Substitutions in a minibinder against a UPF0033 domain-containing protein

The target was a UPF0033 domain-containing protein, modelled with this sequence: MKFVHGVKADITADIVYMMCPMHLLKLDEMVRSLENGQVLEILTDYDGALEDIPQWCVRTGNEFVGMDEDEDYYKFYVRKAGNVQ

Starting minibinder: SNNIPSDRKLTKEDRKQLVRELKGMLKQLKKLRKIAKKLNKKDRKKYMKKVGNLMGMAARALKKGPNRANYVAALQLAVDAAERKIKRKYAENQ

Predicted structure:
Amino acid sequence: MKFVHGVKADITADIVYMMCPMHLLKLDEMVRSLENGQVLEILTDYDGALEDIPQWCVRTGNEFVGMDEDEDYYKFYVRKAGNVQ
Amino acid sequence: SNNIPSDRKLTKEDRKQLVRELKGMLKQLKKLRKIAKKLNKKDRKKYMKKVGNLMGMAARALKKGPNRANYVAALQLAVDAAERKIKRKYAENQ
């Protein structure tokens, strides 16, 4: 997995000040509002997200597209399960 | 139908590779800790804390036996990003 550059997100979840489990509950809410194939960008400064976000993707069946990092926070990119059927 | 995992199932060889990557991260972080100690007071405090957090995460993953490729990959990306930032700050402070 590489740093992702130039990924267009359909919605951004700013969870910079959130900790377990509030951050995952918020993400569940926001993913439900997306259509399959749409991309959620997640902004957080919580190091635990490095473990939590990939695990959340596996648990929910969504695609972990990748991540990037800014000076003070992480950016995670998750695609809602993109079933075209 | 809604179970599209981002990680494939891990083979024995996959788990050995994850162990090697985690051990490599710990070595990388130990070197970065030495550099971070040389930063000015503000940056030193910030990056010593970051390195410590990442070391703890890598060590815990090794102890539990790594079984999640995406987590190990995310952790490596964070370690590499910290390295770039620490080395940049060190060069700026010379």
């Amino acid at each position: 997995m590489k740093f992702v550059h130039g990924v267009k997100a359909d919605i951004t979840a700013d969870i910079v000040y959130m900790m377990c489990p509030m951050h995952l509950l918020k993400l569940d809410e926001m993913v439900r509002s997306l259509e399959n194939g749409q991309v959620l960008e997640i902004l957080t400064d919580y190091d635990g997200a490095l473990e939590d976000i990939p695990q959340w993707c596996v648990r929910t069946g969504n695609e972990f597209v990748g991540m990037d990092e800014d000076e003070d926070y992480y950016k995670f990119y998750v695609r809602k399960a993109g079933n075209v059927q | 139908s809604n179970n599209i995992p981002s990680d494939r199932k891990l083979t024995k060889e996959d788990r050995k590779q994850l162990v090697r990557e985690l051990k490599g991260m710990l070595k990388q972080l130990k070197k970065l800790r030495k550099i971070a100690k040389k930063l000015n007071k503000k940056d030193r405090k910030k990056y010593m804390k970051k390195v410590g957090n990442l070391m703890g995460m890598a060590a815990r993953a090794l102890k539990k036996g790594p079984n999640r490729a995406n987590y190990v990959a995310a952790l490596q990306l964070a370690v590499d990003a910290a390295e770039r930032k620490i080395k940049r700050k060190y060069a700026e402070n010379q």

All structures here, and all gains, losses and neutral outcomes, were estimated by computation rather than measured.

1. A74G made predicted affinity fall sharply. In the starting design, A74 sat in the binder's third helix with its methyl group against target L50, and with glycine there, no reliable binding mode was found. Glycine removes that small hydrophobic contact and also tends to destabilize helices, so either effect could have been responsible.

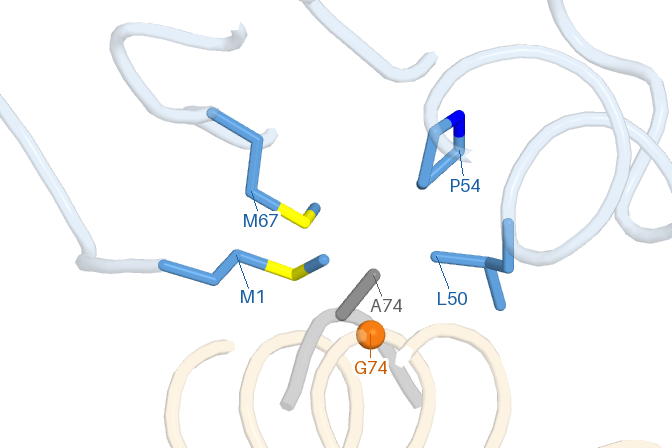
Binder A74G beside target M1, L50, P54 and M67, with the old side chain in gray, the new residue in orange and target residues in blue. Here and below, any dashes link polar atoms that lie close in one sampled model; the text counts only contacts that most of the models share.

2. A74L with K85L, both in helix 3, was far inferior by the score. The binder could no longer be placed with confidence. Leucine may have been too bulky for the space alanine occupied beside target L50. It also could not reproduce K85's salt bridge to target E69 or its hydrogen bonds to the backbone of D70 and E71. The two effects were not separated.

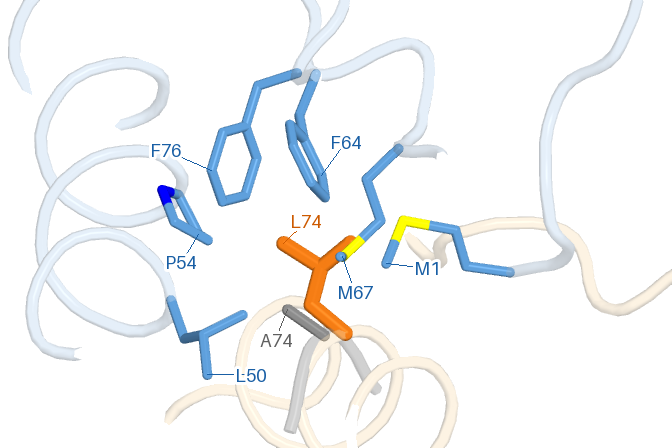
Binder A74L laid onto the parent's pose, near target M1, L50, P54, F64, M67 and F76.

3. P5S and L54K together were expected to reduce affinity greatly. Binder P5, in the N-terminal loop, had only grazed target V58, while L54 in helix 2 had lightly touched target L50 and Y74. The variant gave no dependable complex. Placing a charge beside those hydrophobic side chains was a plausible cause, although the loop substitution may have contributed.

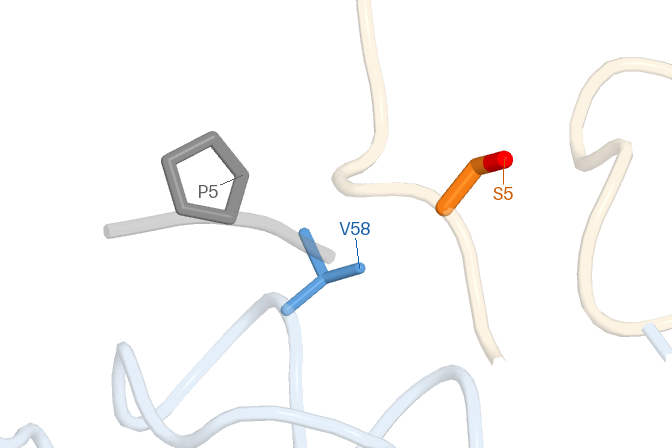
Binder P5S superimposed on the parent's pose, with target V58.

4. With L75D, predicted affinity fell steeply. This helix 3 leucine had made only marginal contact with target L50, yet the aspartate variant had no convincing bound arrangement. So small a contact hardly explained the loss. A carboxylate may have been costly in nonpolar surroundings, or may have disturbed the binder's own helix packing.

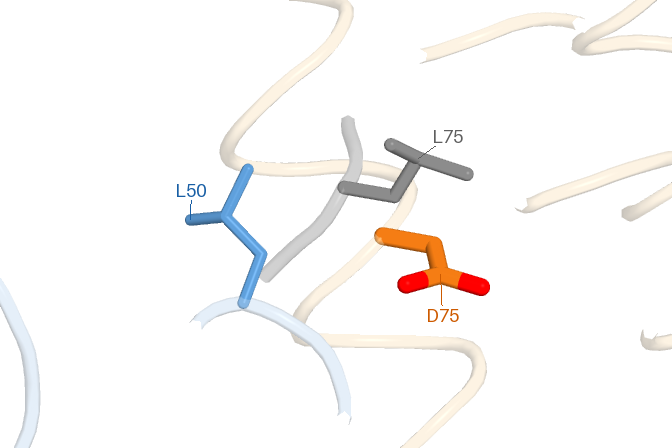
Binder L75D next to target L50.

5. M57L combined with Y71F was superior by the score and became the parent sequence. In helix 2, M57 had rested against target D47 and L50, and leucine kept the D47 contact. In helix 3, phenylalanine lay against target L50 and E51 as tyrosine had, suggesting that the hydroxyl was dispensable. Binder N53 also gained packing against target D47. The fit around this target helix may have improved, but neither substitution could be credited alone.

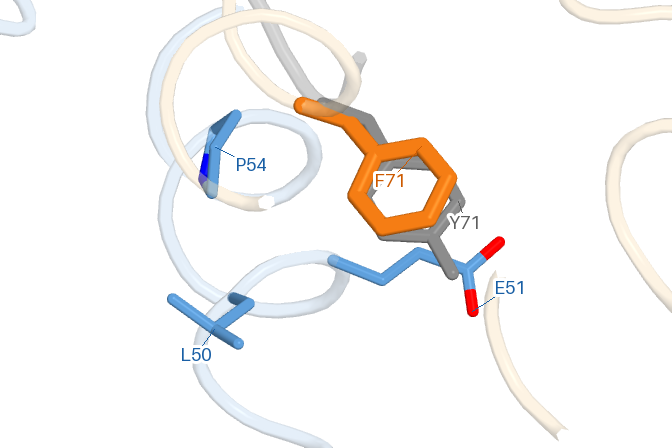
Binder Y71F with target L50, E51 and P54.

6. F71W caused a large fall in predicted affinity relative to the new parent. Tryptophan still met target E51 but lost L50. Although binder L57 gained contact with L50, binder R68 and N70 lost their packing against target Q55 and P54, respectively. The larger indole apparently fitted poorly where a single ring had sat, and unsettled its neighbours.

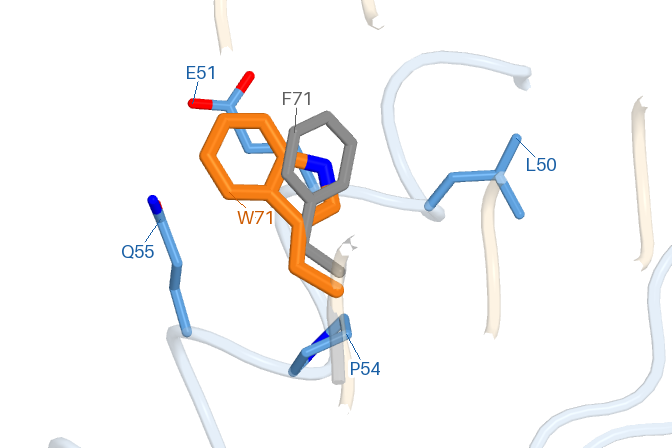
Binder F71W among target L50, E51, P54 and Q55.

7. The design carrying K50Y and L77F was markedly inferior by the score. K50 in helix 2 had formed a salt bridge with target D47 and a hydrogen bond to target Y74, while L77 in helix 3 had leaned on target M1 and M67. No trustworthy complex emerged for the variant. Losing the charge opposite D47 was a reasonable explanation, though this pair did not isolate it.

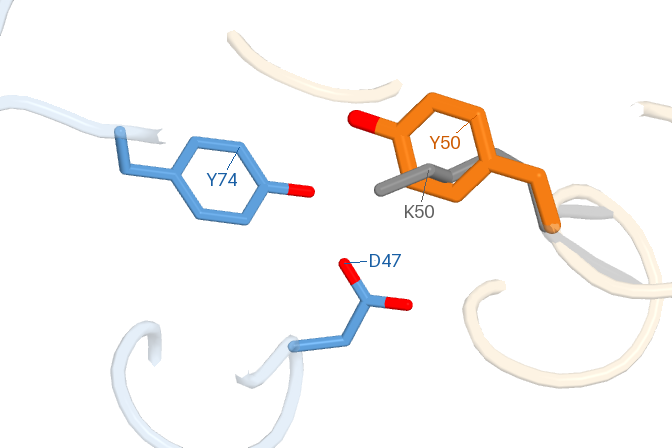
Binder K50Y overlaid on the parent's pose, with target D47 and Y74.

8. L77V left predicted affinity essentially unchanged, and the parent kept leucine. The side chain went from contacting target M1 and M67 to contacting F3 and M67. This hydrophobic patch seemed able to accept a smaller nonpolar residue, with one partner exchanged for another.

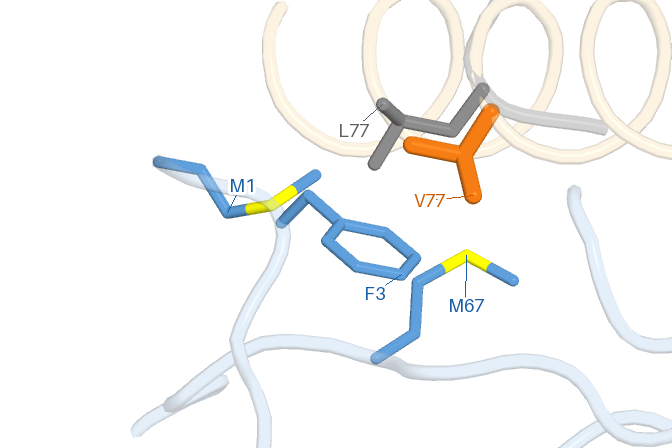
Binder L77V facing target M1, F3 and M67.

9. N2D plus L57F was expected to reduce affinity substantially. Binder position 2, in the N-terminal loop, went from having no stable partner to brushing target K2. F57 reached target G48 as well as D47, the binder shifted on the target, and binder R68 gained a salt bridge to target E51. The rigid ring may have forced a less favorable placement despite the added contacts, but a role for N2D was not excluded.

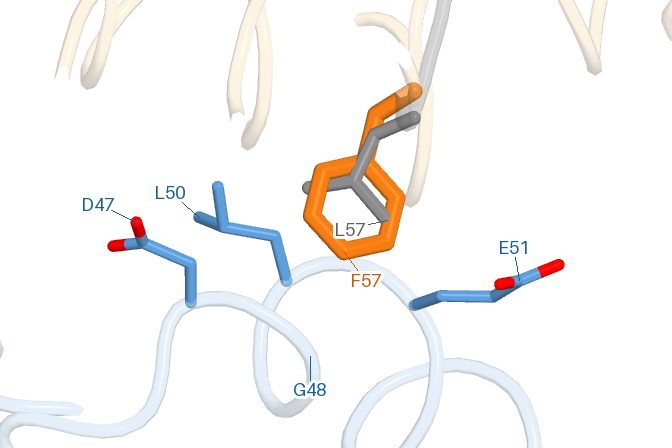
Binder L57F near target D47, G48, L50 and E51.

10. Predicted affinity fell heavily when K50L and L54V were combined in helix 2. The bound position became uncertain. Leucine could not supply K50's polar bonds to target D47 and Y74, and valine shortened a side chain that had skimmed target D47, L50 and Y74. Both designs lacking K50 had now fared badly, which suggested that the lysine mattered, although each carried a second substitution.

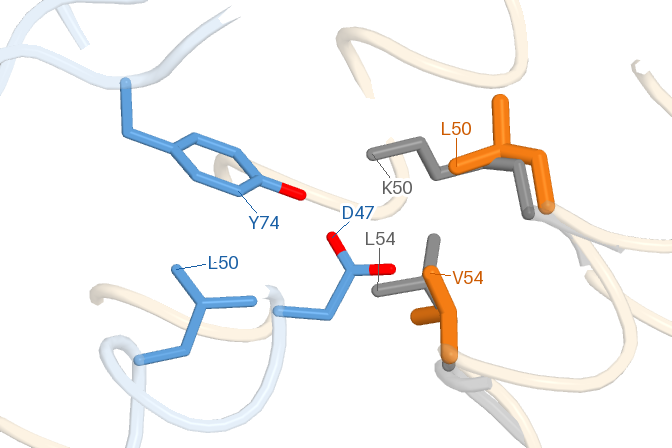
Binder K50L and L54V laid onto the parent's pose, with target D47, L50 and Y74.

11. N2F with L57Q proved far inferior by the score. Binder N2 had lacked a lasting target contact, whereas L57 had sat against target D47, and the variant could not be positioned reliably. Glutamine may have been too polar for a site that had accepted methionine and leucine. As in design 9, however, position 2 changed at the same time.

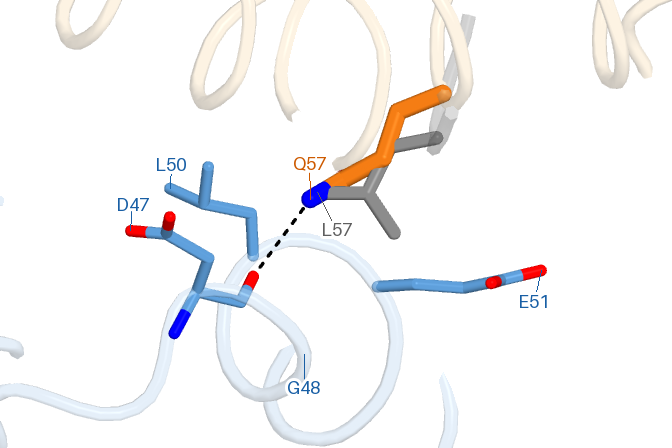
Binder L57Q alongside target D47, G48, L50 and E51.

12. With R68N, predicted affinity rose, and the substitution joined M57L and Y71F in the parent sequence. Arginine, in the loop before helix 3, had lain against target Q55. Asparagine instead formed a hydrogen bond to the backbone of target P54. Its short amide probably suited the distance to that backbone, and had less flexibility to lose on binding.

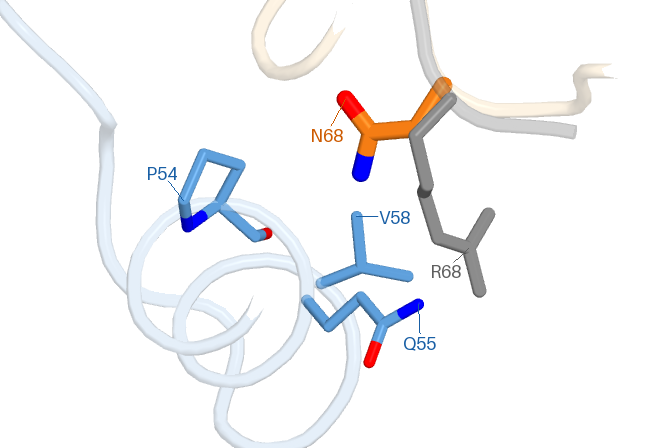
Binder R68N with target P54, Q55 and V58.

13. E13A was about level with the updated parent by the score and was not retained. Neither glutamate nor alanine at this helix 1 position made a persistent contact with the target, consistent with a site outside the interface.

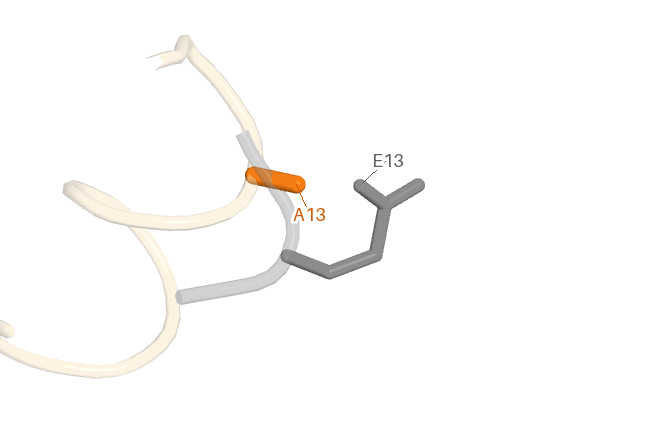
Binder E13A, with no target residue close enough to be drawn.

14. L57V and R60N, both in helix 2, had no appreciable effect on predicted affinity and were not carried forward. In the current parent, L57 contacted target D47 and L50, whereas valine reached only D47. Meanwhile, N60 came just within reach of target E51, where R60 had had no regular partner, and binder L54 gained packing against target D47. Small gains and losses may have cancelled.

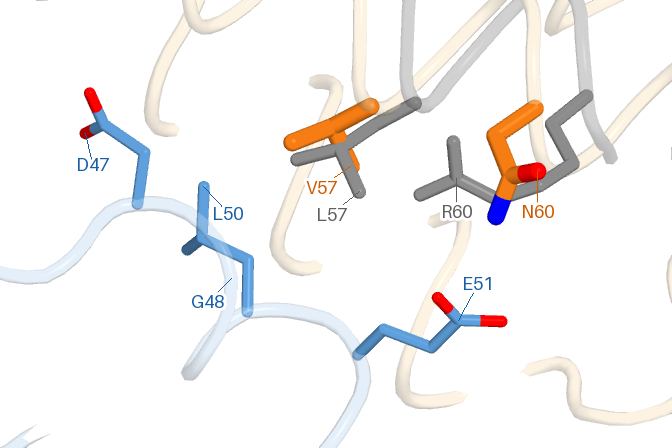
Binder L57V and R60N beside target D47, G48, L50 and E51.

15. Y47N was expected neither to enhance nor to reduce affinity, so tyrosine stayed. Its faint contact from helix 2 to target E71 disappeared. Binder K85 also lost its salt bridge to target E69 and its hydrogen bonds to the backbone of D70 and E71. These polar bonds may have added little net benefit, as often happens where water competes for the same groups.

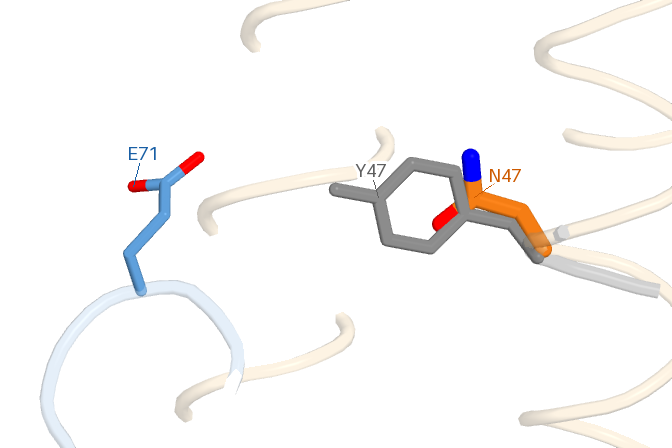
Binder Y47N near target E71.

16. Predicted affinity held roughly steady with I4F and L77F, and neither was adopted. Binder loop position 4, previously without a consistent contact, now grazed target E63. F77 kept target M67 but traded M1 and F3 for D68 and E69, while binder R84 gained a salt bridge to E69. Tolerance of phenylalanine here pointed to K50Y as the likelier problem in design 7, although the backgrounds differed.

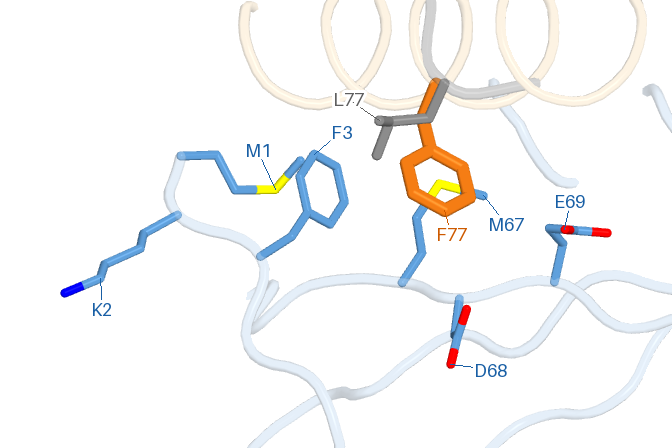
Binder L77F with target M1, K2, F3, M67, D68 and E69.

17. L57I was neutral by the score, leaving the parent sequence as it was. Like valine, isoleucine kept the contact with target D47 and gave up the one with L50. Reaching L50 from this position therefore appeared optional among the aliphatic side chains tried.

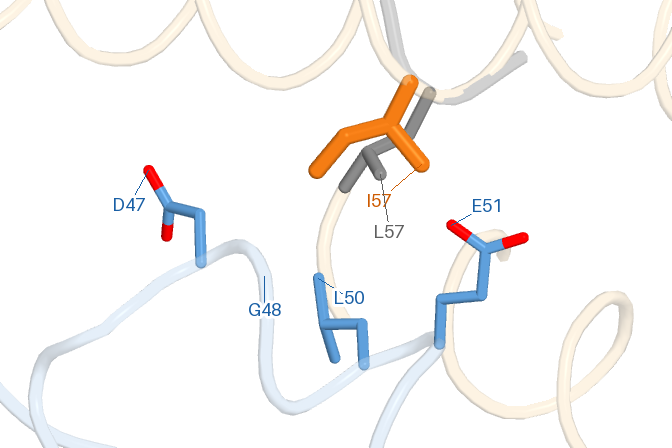
Binder L57I next to target D47, G48, L50 and E51.

18. Y47H made little difference to predicted affinity and was not kept. Histidine had no sustained target contact, whereas tyrosine had just reached target E71. Together with Y47N, this suggested that binder position 47 contributed little in this parent.

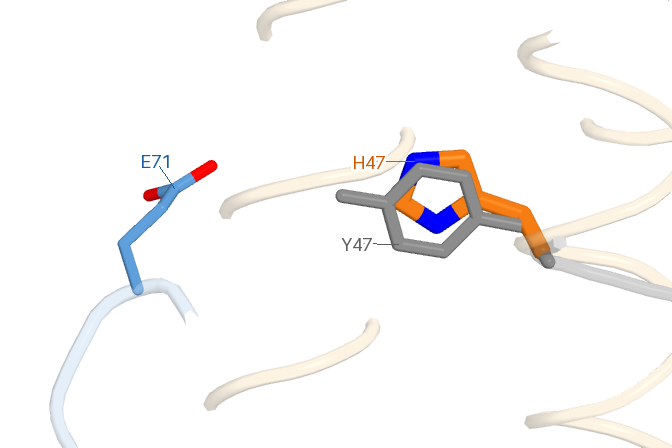
Binder Y47H with target E71.

The best sequence overall was design 12, which carried M57L, R68N and Y71F. It was far superior to the start by the score, and its interface was predicted with confidence.

Final minibinder: SNNIPSDRKLTKEDRKQLVRELKGMLKQLKKLRKIAKKLNKKDRKKYMKKVGNLMGLAARALKKGPNNANFVAALQLAVDAAERKIKRKYAENQ

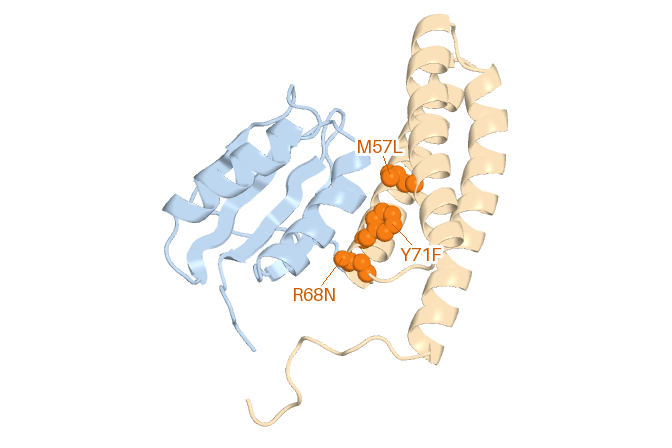
The whole final complex, with the target in pale blue, the binder in pale orange and the side chains that differ from the start as orange spheres.

Against this target, the predictions favored closely fitted nonpolar side chains around target L50. Binder position 71 suited phenylalanine, which covered target L50, E51 and P54, while tryptophan fared much worse. Alanine was preferred at binder position 74, and A78, which was never varied, met target L50 and Y74. Position 57 accepted leucine, isoleucine or valine against target D47. Position 77 was also permissive, with leucine, valine and phenylalanine each keeping contact with target M67.

Among the binder's polar residues, the predictions favored asparagine at 68, bonded to the backbone of target P54, and probably lysine at 50, engaging target D47 and Y74. Binder N53 also bonded to D47, and N70 rested against target P54 and F64, though neither was substituted. Binder K46, K64, K85 and R88 paired with target D72, E51, E69 and E71, respectively, but their individual value was not established, and K85's bonds were lost in one design without a clear penalty.

The clearest things to avoid in the binder were glycine at 74, aspartate at 75 and tryptophan at 71, each of which sharply lowered predicted affinity alone. Paired substitutions also argued, less directly, against leucine at 74, lysine at 54, phenylalanine or glutamine at 57, and removing the positive charge at 50.